Biochemist: The target is a Klebsiella glycosyltransferase family 2 protein, possibly just one domain of it, and the design is a 77-residue minibinder.

Target: MCKVSVIVPVYNVEKYLPECIDSLLKQTFEDVEFIFVNDGSTDLSSNILEKYKELDQRIIIINKTNGGVVTTRPIGLKSATGQYIMFLDSDDTLPPNAIETMYSLANSNNCERLC

Starting binder: SMTLYERFFSQSPAVKAYFSENPELSQEEREEFIEEAEEFLELSWDDSYPKAGVSAEEIFDELEEIIEEFIERRRNQ

Backbone model:
């Protein structure tokens, strides 16, 4: 069981996906899994995911038929093993300390829930 | 390592109560119930999420409310 699972829906985002993945691989927090749920992309998104998985074993790819983002997040949750769950849009990035900061705040016992 | 859904179903009070009320269910029938429950959860999931992340326990609280509704619907059918 890892500490944090990051769930990333993916649909036809070949233009943005490398920056998204790079930002996750640069995180200072290491006890993490990255779950990319490929919602039946028809562009190069799937190829990009497979290339990055060869470089980093924390990447998990789930391929499904297209159903929209609402169906994609529950599938990611079904596979997650983390103590904490984060969601990231595939056209977005995280600052290098984002996961470490979230984990430290949540695990400090000063806040049993995040908000 | 157990997935979030496996952890949820193993400790959910509503699921435990349902199986206790129906001890004659075979293992295959219990698995079918879980599969149907998973489908219901997927249809009922609120797609809002906090940017600061969320604990598995907070998710379990939400799932418990949904599974209680699933079980209630089955009793009324």
């Amino acid at each position: 069981m890892c500490k944090v699972s990051v769930i990333v829906p993916v649909y036809n985002v070949e233009k943005y996906l490398p920056e998204c993945i790079d930002s996750l691989l640069k995180q200072t927090f290491e006890d993490v899994e990255f779950i990319f749920v490929n919602d039946g992309s028809t562009d190069l998104s799937s190829n990009i995911l497979e290339k990055y998985k060869e470089l980093d074993q924390r990447i998990i790819i789930i391929n499904k038929t297209n159903g929209g983002v609402v169906t994609t997040r529950p599938i990611g949750l079904k596979s997650a093993t983390g103590q904490y769950i984060m969601f990231l849009d595939s056209d977005d990035t995280l600052p290098p300390n984002a996961i470490e900061t979230m984990y430290s705040l949540a695990n400090s016992n000063n806040c049993e829930r995040l908000c | 390592s157990m997935t979030l859904y496996e952890r949820f179903f193993s400790q959910s009070p509503a699921v435990k109560a349902y199986f206790s009320e129906n001890p004659e269910l075979s293992q295959e029938e219990r698995e079918e119930f879980i599969e149907e429950a998973e489908e219901f959860l997927e249809l009922s999931w609120d797609d809002s999420y906090p940017k600061a992340g969320v604990s598995a326990e907070e998710i379990f609280d939400e799932l418990e409310e949904i599974i209680e509704e699933f079980i209630e619907r089955r009793r009324n059918q």

What is the site like?

Structural biologist: It spans a helical face of the target, including R73, P74, L77 and K78, and a strand from Y84 to L88. The binder meets it with helices, loops and a short strand. Every structure and outcome here is computed, not measured.

Biochemist: Binder W45, in a loop, rests on target P74 and L77, strand residue S55 touches target Y84, and helical E57 has no steady partner. Is W45→A/S55→K/E57→D predicted to bind better?

Structural biologist: No, predicted worse. A45 keeps P74 but loses L77, which binder Y49 and I59 now touch. K55 still meets Y84. Losing the large ring may be the cost, but the edits aren't separated.

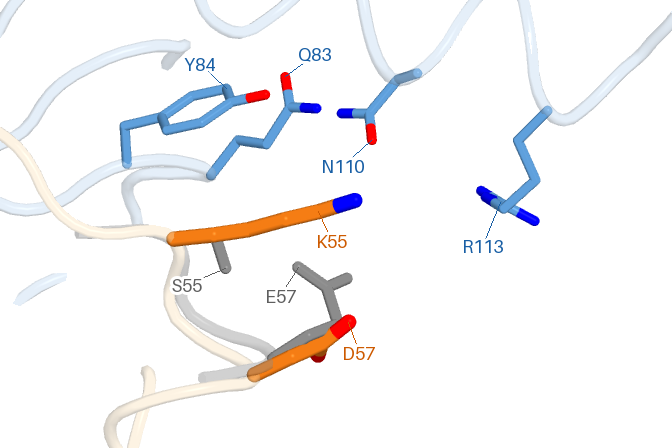
S55→K/E57→D near target Q83, Y84, N110 and R113, with old side chains gray, new ones orange and target residues blue. The close-ups each come from a single predicted structure, whose polar contacts are dashed; only those that persist from model to model count as bonds in the text.

Biochemist: Is S55→T alone, beside target Y84, expected to keep, gain or lose binding?

Structural biologist: It is likely to lose binding. The variant has no reliable placement on the target, so contacts can't explain the result.

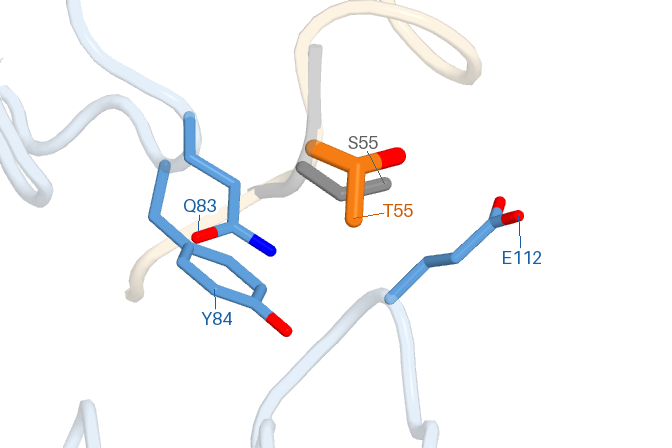
S55→T with target Q83, Y84 and E112.

Biochemist: Helical E42 lies against target P74. Does E42→R make a better binder?

Structural biologist: No, a worse one is predicted, with no trustworthy bound arrangement. Arginine may be repelled by target K78 nearby.

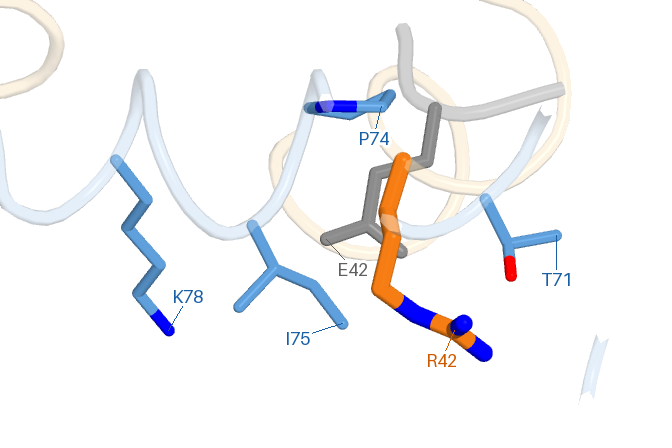
E42→R with target T71, P74, I75 and K78.

Biochemist: Helical Y5 touches target K78, W45 covers P74 and L77, and loop residue K51 grazes target M86. Does Y5→F/W45→F/K51→N beat the reference, our best design so far?

Structural biologist: Yes, it's the better predicted binder and becomes the reference. Both phenylalanines keep their predecessors' contacts, while N51 hydrogen-bonds to target R73 and lies against F87. A neutral amide plausibly suits an arginine neighbor better than lysine does, though this variant can't apportion credit.

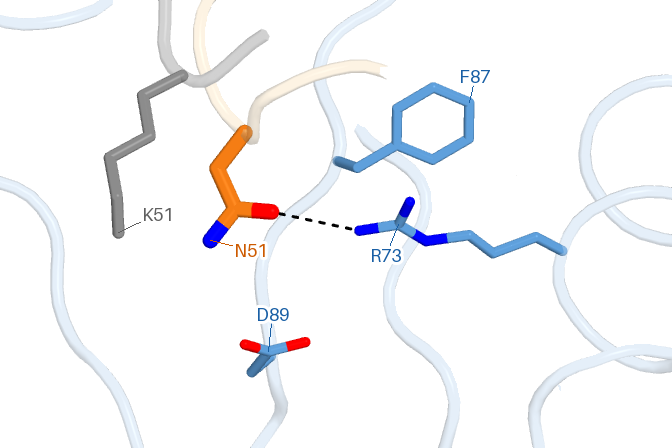
K51→N with target R73, F87 and D89.

Biochemist: Strand residue V54 meets target I85 through both a backbone hydrogen bond and its side chain. Is V54→Y worth it?

Structural biologist: Probably, yes. A gain is predicted, and it carries forward. Y54 keeps the backbone bond and reaches target F87 and R113, while binder N51 adds a hydrogen bond to target D89. The ring likely covers surface that valine cannot reach.

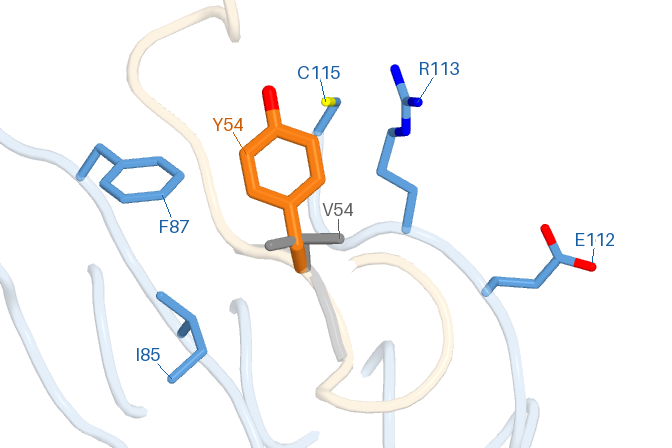
V54→Y with target I85, F87, E112, R113 and C115.

Biochemist: So N51 bonds to target R73 and D89 and touches F87. Is the reversal N51→K predicted to be better?

Structural biologist: No, predicted worse. Lysine trades those contacts for a hydrogen bond to the backbone of target L114. This isolates position 51 and suggests asparagine matters because its amide can both accept and donate hydrogen bonds.

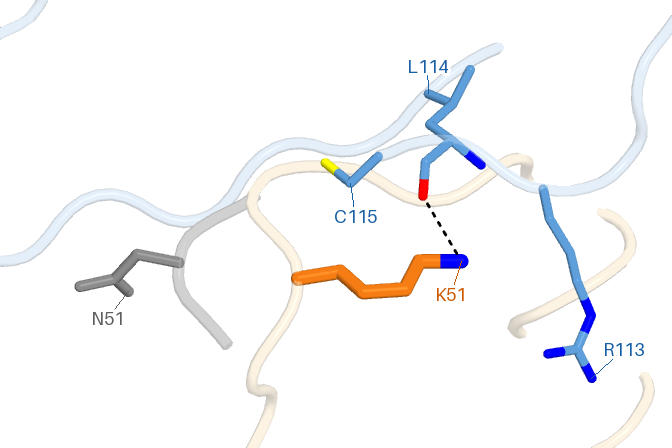
N51→K with target R113, L114 and C115, the old binder laid onto the new pose.

Biochemist: F45 covers target P74 and L77. What is expected of F45→L?

Structural biologist: A likely loss of binding. Leucine, like alanine earlier, touches only P74. Binder D47 also loses its salt bridge to target R73, and N51 its bond there. An aromatic ring seems needed to span the patch and steady the loop.

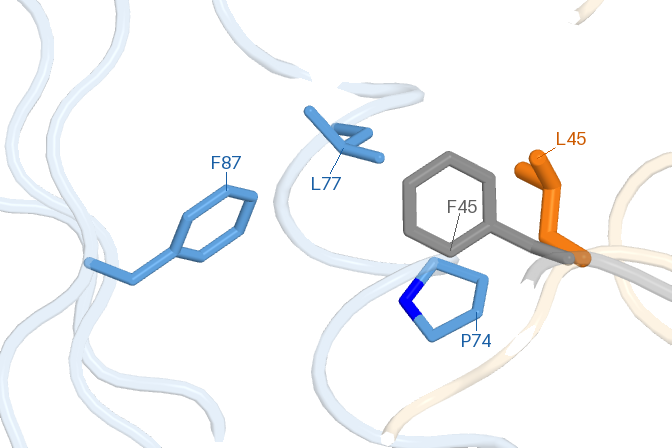
F45→L with target P74, L77 and F87.

Biochemist: Next to N51, loop residue A52 bonds backbone to backbone with target F87 and touches C115. Helical I59 touches target L77. Does N51→V/A52→V/I59→Y improve the binder?

Structural biologist: No, it's predicted to be far worse. V51 takes over the backbone bond to F87, V52 only brushes target I85, and Y59 contacts L77, I85 and F87. The lost asparagine bonds and shifted backbone pairing may outweigh the added hydrophobic contact.

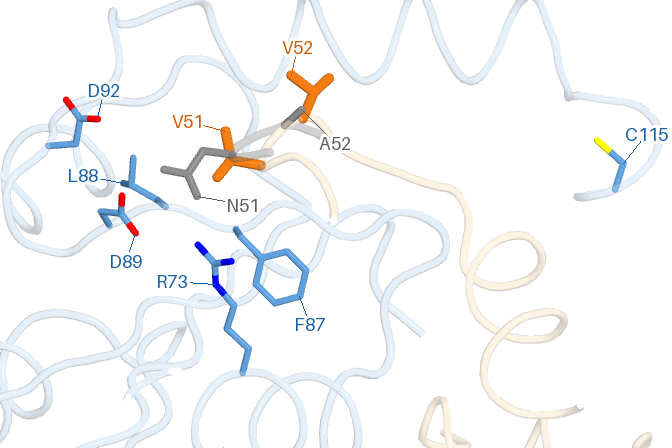
N51→V/A52→V with target R73, F87, L88, D89, D92 and C115.

Biochemist: F5 rests on target L77 and K78, and Y54 pairs with I85 while touching F87 and R113. Does F5→Q/Y54→R beat the reference?

Structural biologist: No, it's a far poorer predicted binder, with no dependable docking position. Both edits replace rings with flexible polar chains, and arginine might repel target R113. Either could be responsible.

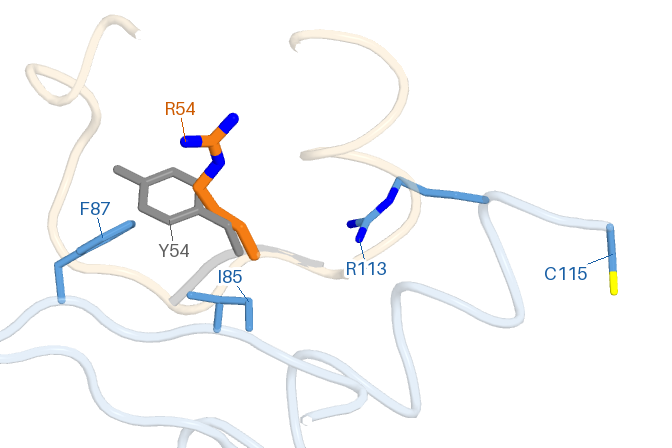
Y54→R with target I85, F87, R113 and C115.

Biochemist: Loop residue S48 skims target R73, N51 bonds to R73 and D89, and I59 touches L77. Is S48→D/N51→W/I59→W worth it?

Structural biologist: Probably not; predicted binding falls sharply, and the binder's position is uncertain. Tryptophan cannot reproduce asparagine's bonding, but the other edits may contribute too.

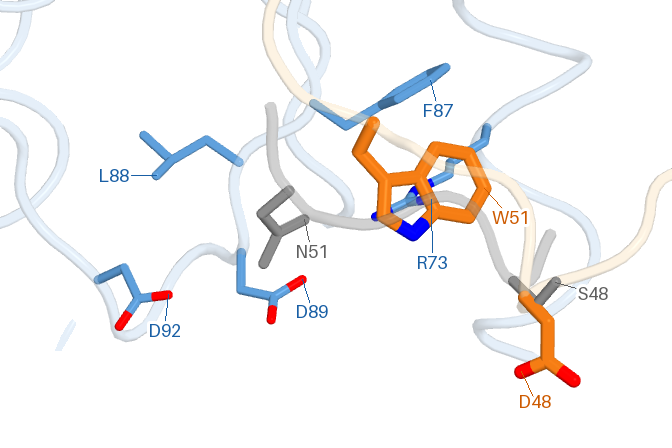
N51→W/S48→D with target R73, F87, L88, D89 and D92, the variant laid onto the earlier design's pose.

Biochemist: In the last helix, A56 makes a backbone bond with target Q83, and E58 has no lasting contact. Is A56→R/E58→D predicted to be better?

Structural biologist: No, predicted far worse. R56 keeps that bond, leans on Q83 and bonds to the backbone of target G82, while binder R7 loses its own bond to G82. The arginines may compete, although the contacts don't account for so large a drop.

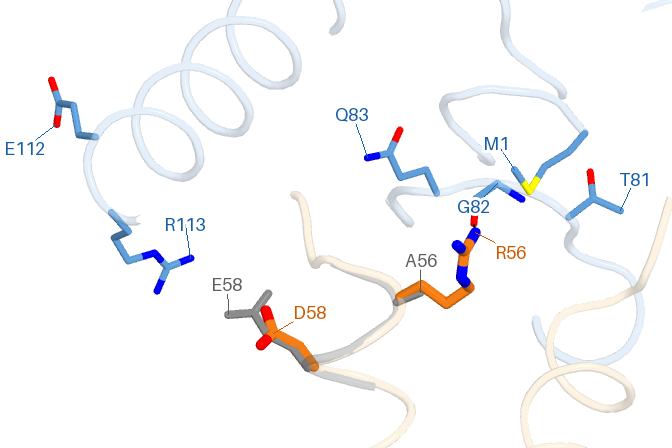
A56→R/E58→D with target M1, T81, G82, Q83, E112 and R113.

Biochemist: Would N51→Y alone, at the contact with target R73, D89 and F87, keep, gain or lose binding?

Structural biologist: It is likely to lose a great deal. Tyrosine touches target F87 and L94, but the bonds to R73 and D89 vanish, as does binder A52's backbone bond with F87. The bulky ring apparently pushes the loop out of place.

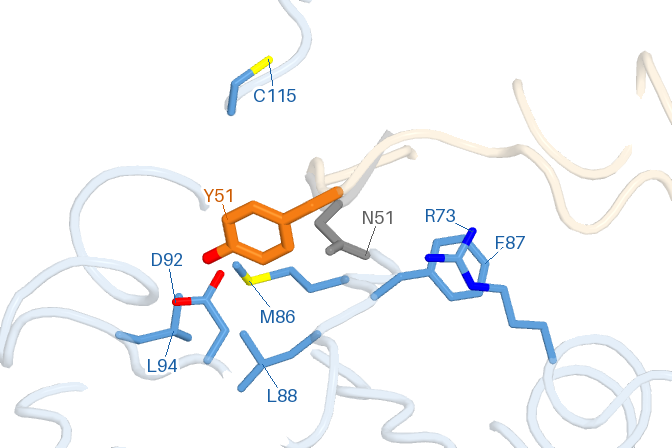
N51→Y with target R73, M86, F87, L88, D92, L94 and C115.

Biochemist: R7, in the first helix, hydrogen-bonds to the backbone of target T81 and G82. Does R7→S make a better binder?

Structural biologist: No, a worse one is predicted. Serine makes no steady contact, probably being too short to reach that loop. Binder D47 also loses its salt bridge to target R73.

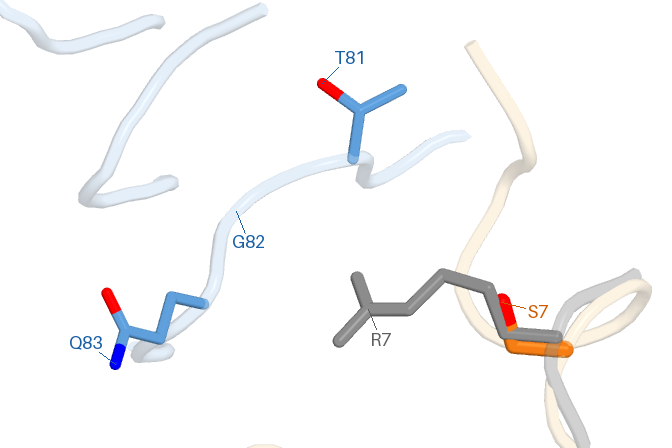
R7→S with target T81, G82 and Q83.

Biochemist: E42 now touches target I75 and forms a salt bridge with K78. Strand residue G53 only grazes target I85, M86, M102 and R113. Does E42→I/G53→M beat the reference?

Structural biologist: Yes, it's the better predicted binder and the new reference. I42 gives up the salt bridge but sits against target T71, P74 and I75. M53 nestles among target V4, Y84, M102 and Y103, where glycine offered no side chain. Both plausibly bury hydrophobic surface, so neither gets sole credit.

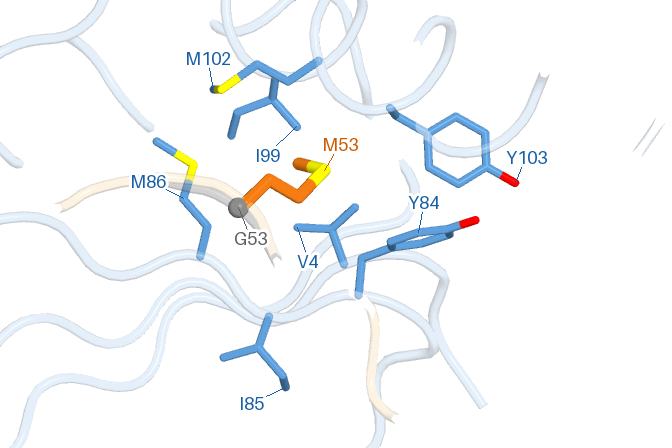
G53→M with target V4, Y84, I85, M86, I99, M102 and Y103.

Biochemist: R7 bonds to target G82, and N51 still links R73 and D89. Is R7→H/N51→W worth it?

Structural biologist: Probably not; a steep fall is predicted. H7 has no steady partner. W51 swaps the polar bonds for contact with target L88, L94 and M102, and binder A52 again loses its backbone bond. Both changes echo earlier losses at these positions.

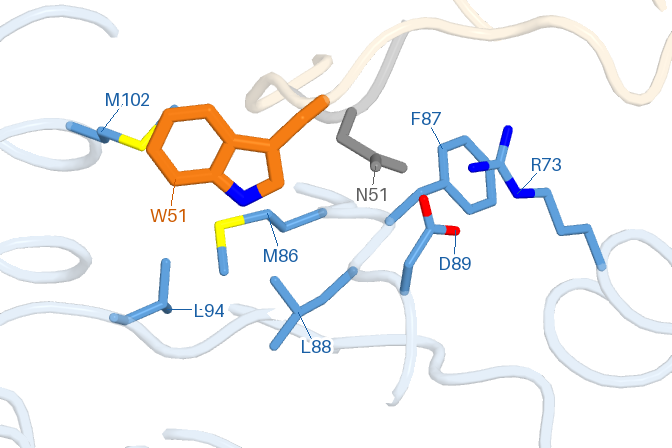
N51→W with target R73, M86, F87, L88, D89, L94 and M102.

Biochemist: I42 and M53 occupy those hydrophobic patches, and A56 bonds to target Q83. Is I42→L/M53→F/A56→P predicted to be better?

Structural biologist: No, predicted worse. L42 shifts to target V70, P74 and K78, and F53 keeps methionine's partners while adding target A106. P56 touches Q83 and Y84 but loses the backbone bond, as proline has no amide hydrogen to donate. That is a plausible cause, though not an isolated one.

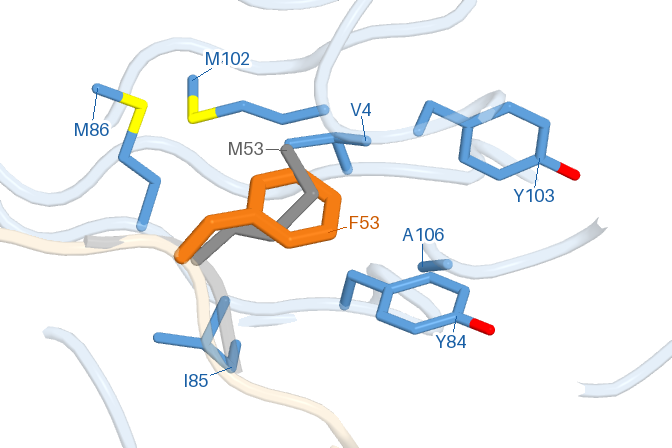
M53→F with target V4, Y84, I85, M86, M102, Y103 and A106.

Biochemist: Helical E29 has no steady target contact, and S55 touches Y84. What is expected of E29→D/S55→T?

Structural biologist: It is likely to keep its binding, and the reference stays. D29 finds no partner, and T55 still touches Y84.

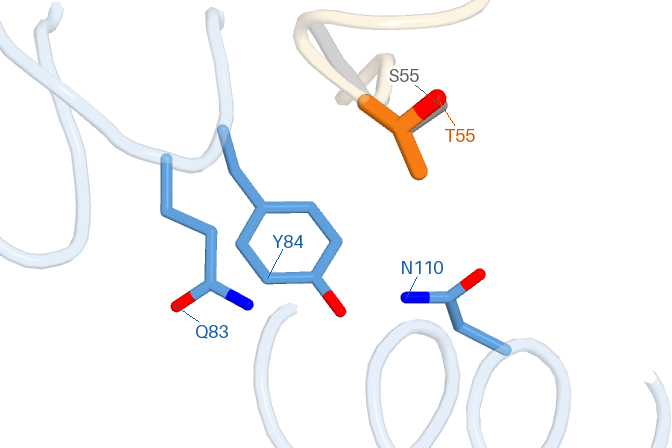
S55→T with target Q83, Y84 and N110.

Biochemist: Helical E69 also lacks a target partner. Does S55→T/E69→D, again beside target Y84, make a better binder?

Structural biologist: No, it's predicted to be no different, with contacts at both positions unchanged. Threonine's earlier cost thus seems to depend on the surrounding design.

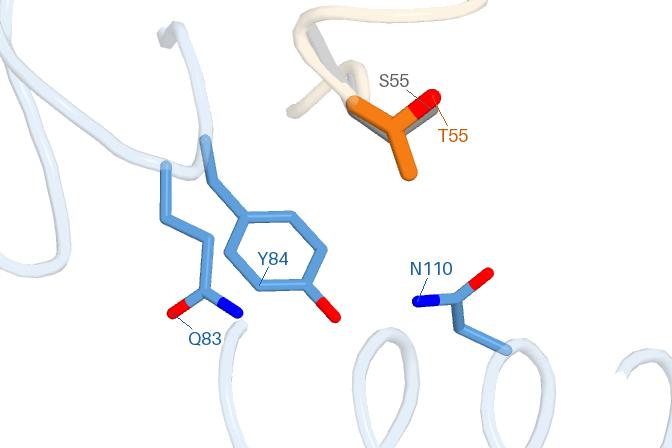
S55→T with target Q83, Y84 and N110.

Biochemist: Which design is best overall?

Structural biologist: The one carrying Y5→F/E42→I/W45→F/K51→N/G53→M/V54→Y. It is predicted to bind far better than the start, with a confidently modelled interface.

Final binder: SMTLFERFFSQSPAVKAYFSENPELSQEEREEFIEEAEEFLILSFDDSYPNAMYSAEEIFDELEEIIEEFIERRRNQ

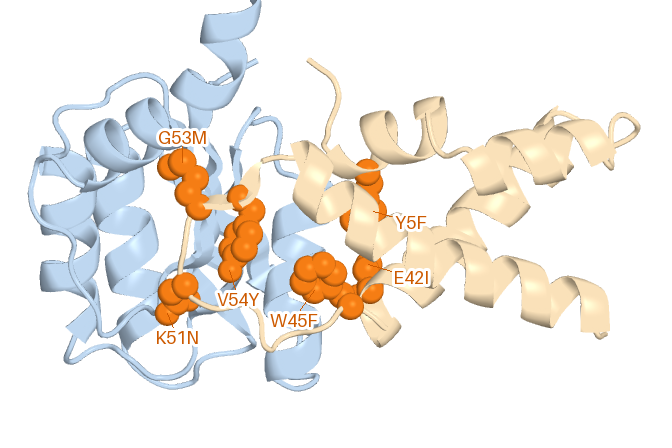
The final complex, target pale blue and binder pale orange, with side chains that differ from the start as orange spheres.

Biochemist: What does this target want from a binder?

Structural biologist: The predictions favor backbone pairing from binder positions 52, 54 and 56 to target F87, I85 and Q83, with a tyrosine at 54 over F87. They favor aromatic rings at 5 and 45 around target L77 and, as a pair, isoleucine at 42 on the target's helix and methionine at 53 against V4, Y84, M102 and Y103.

The polar contacts are specific: asparagine at 51 between target R73 and D89, arginine at 7 reaching the G82 backbone, and the salt bridge from binder D47 to R73. The predictions argue against replacing N51, especially with a bulky ring, shortening R7, removing the ring at 45, or putting arginine at 42. Arginine at 54 and arginine or proline at 56 are also suspect, though seen only alongside other edits.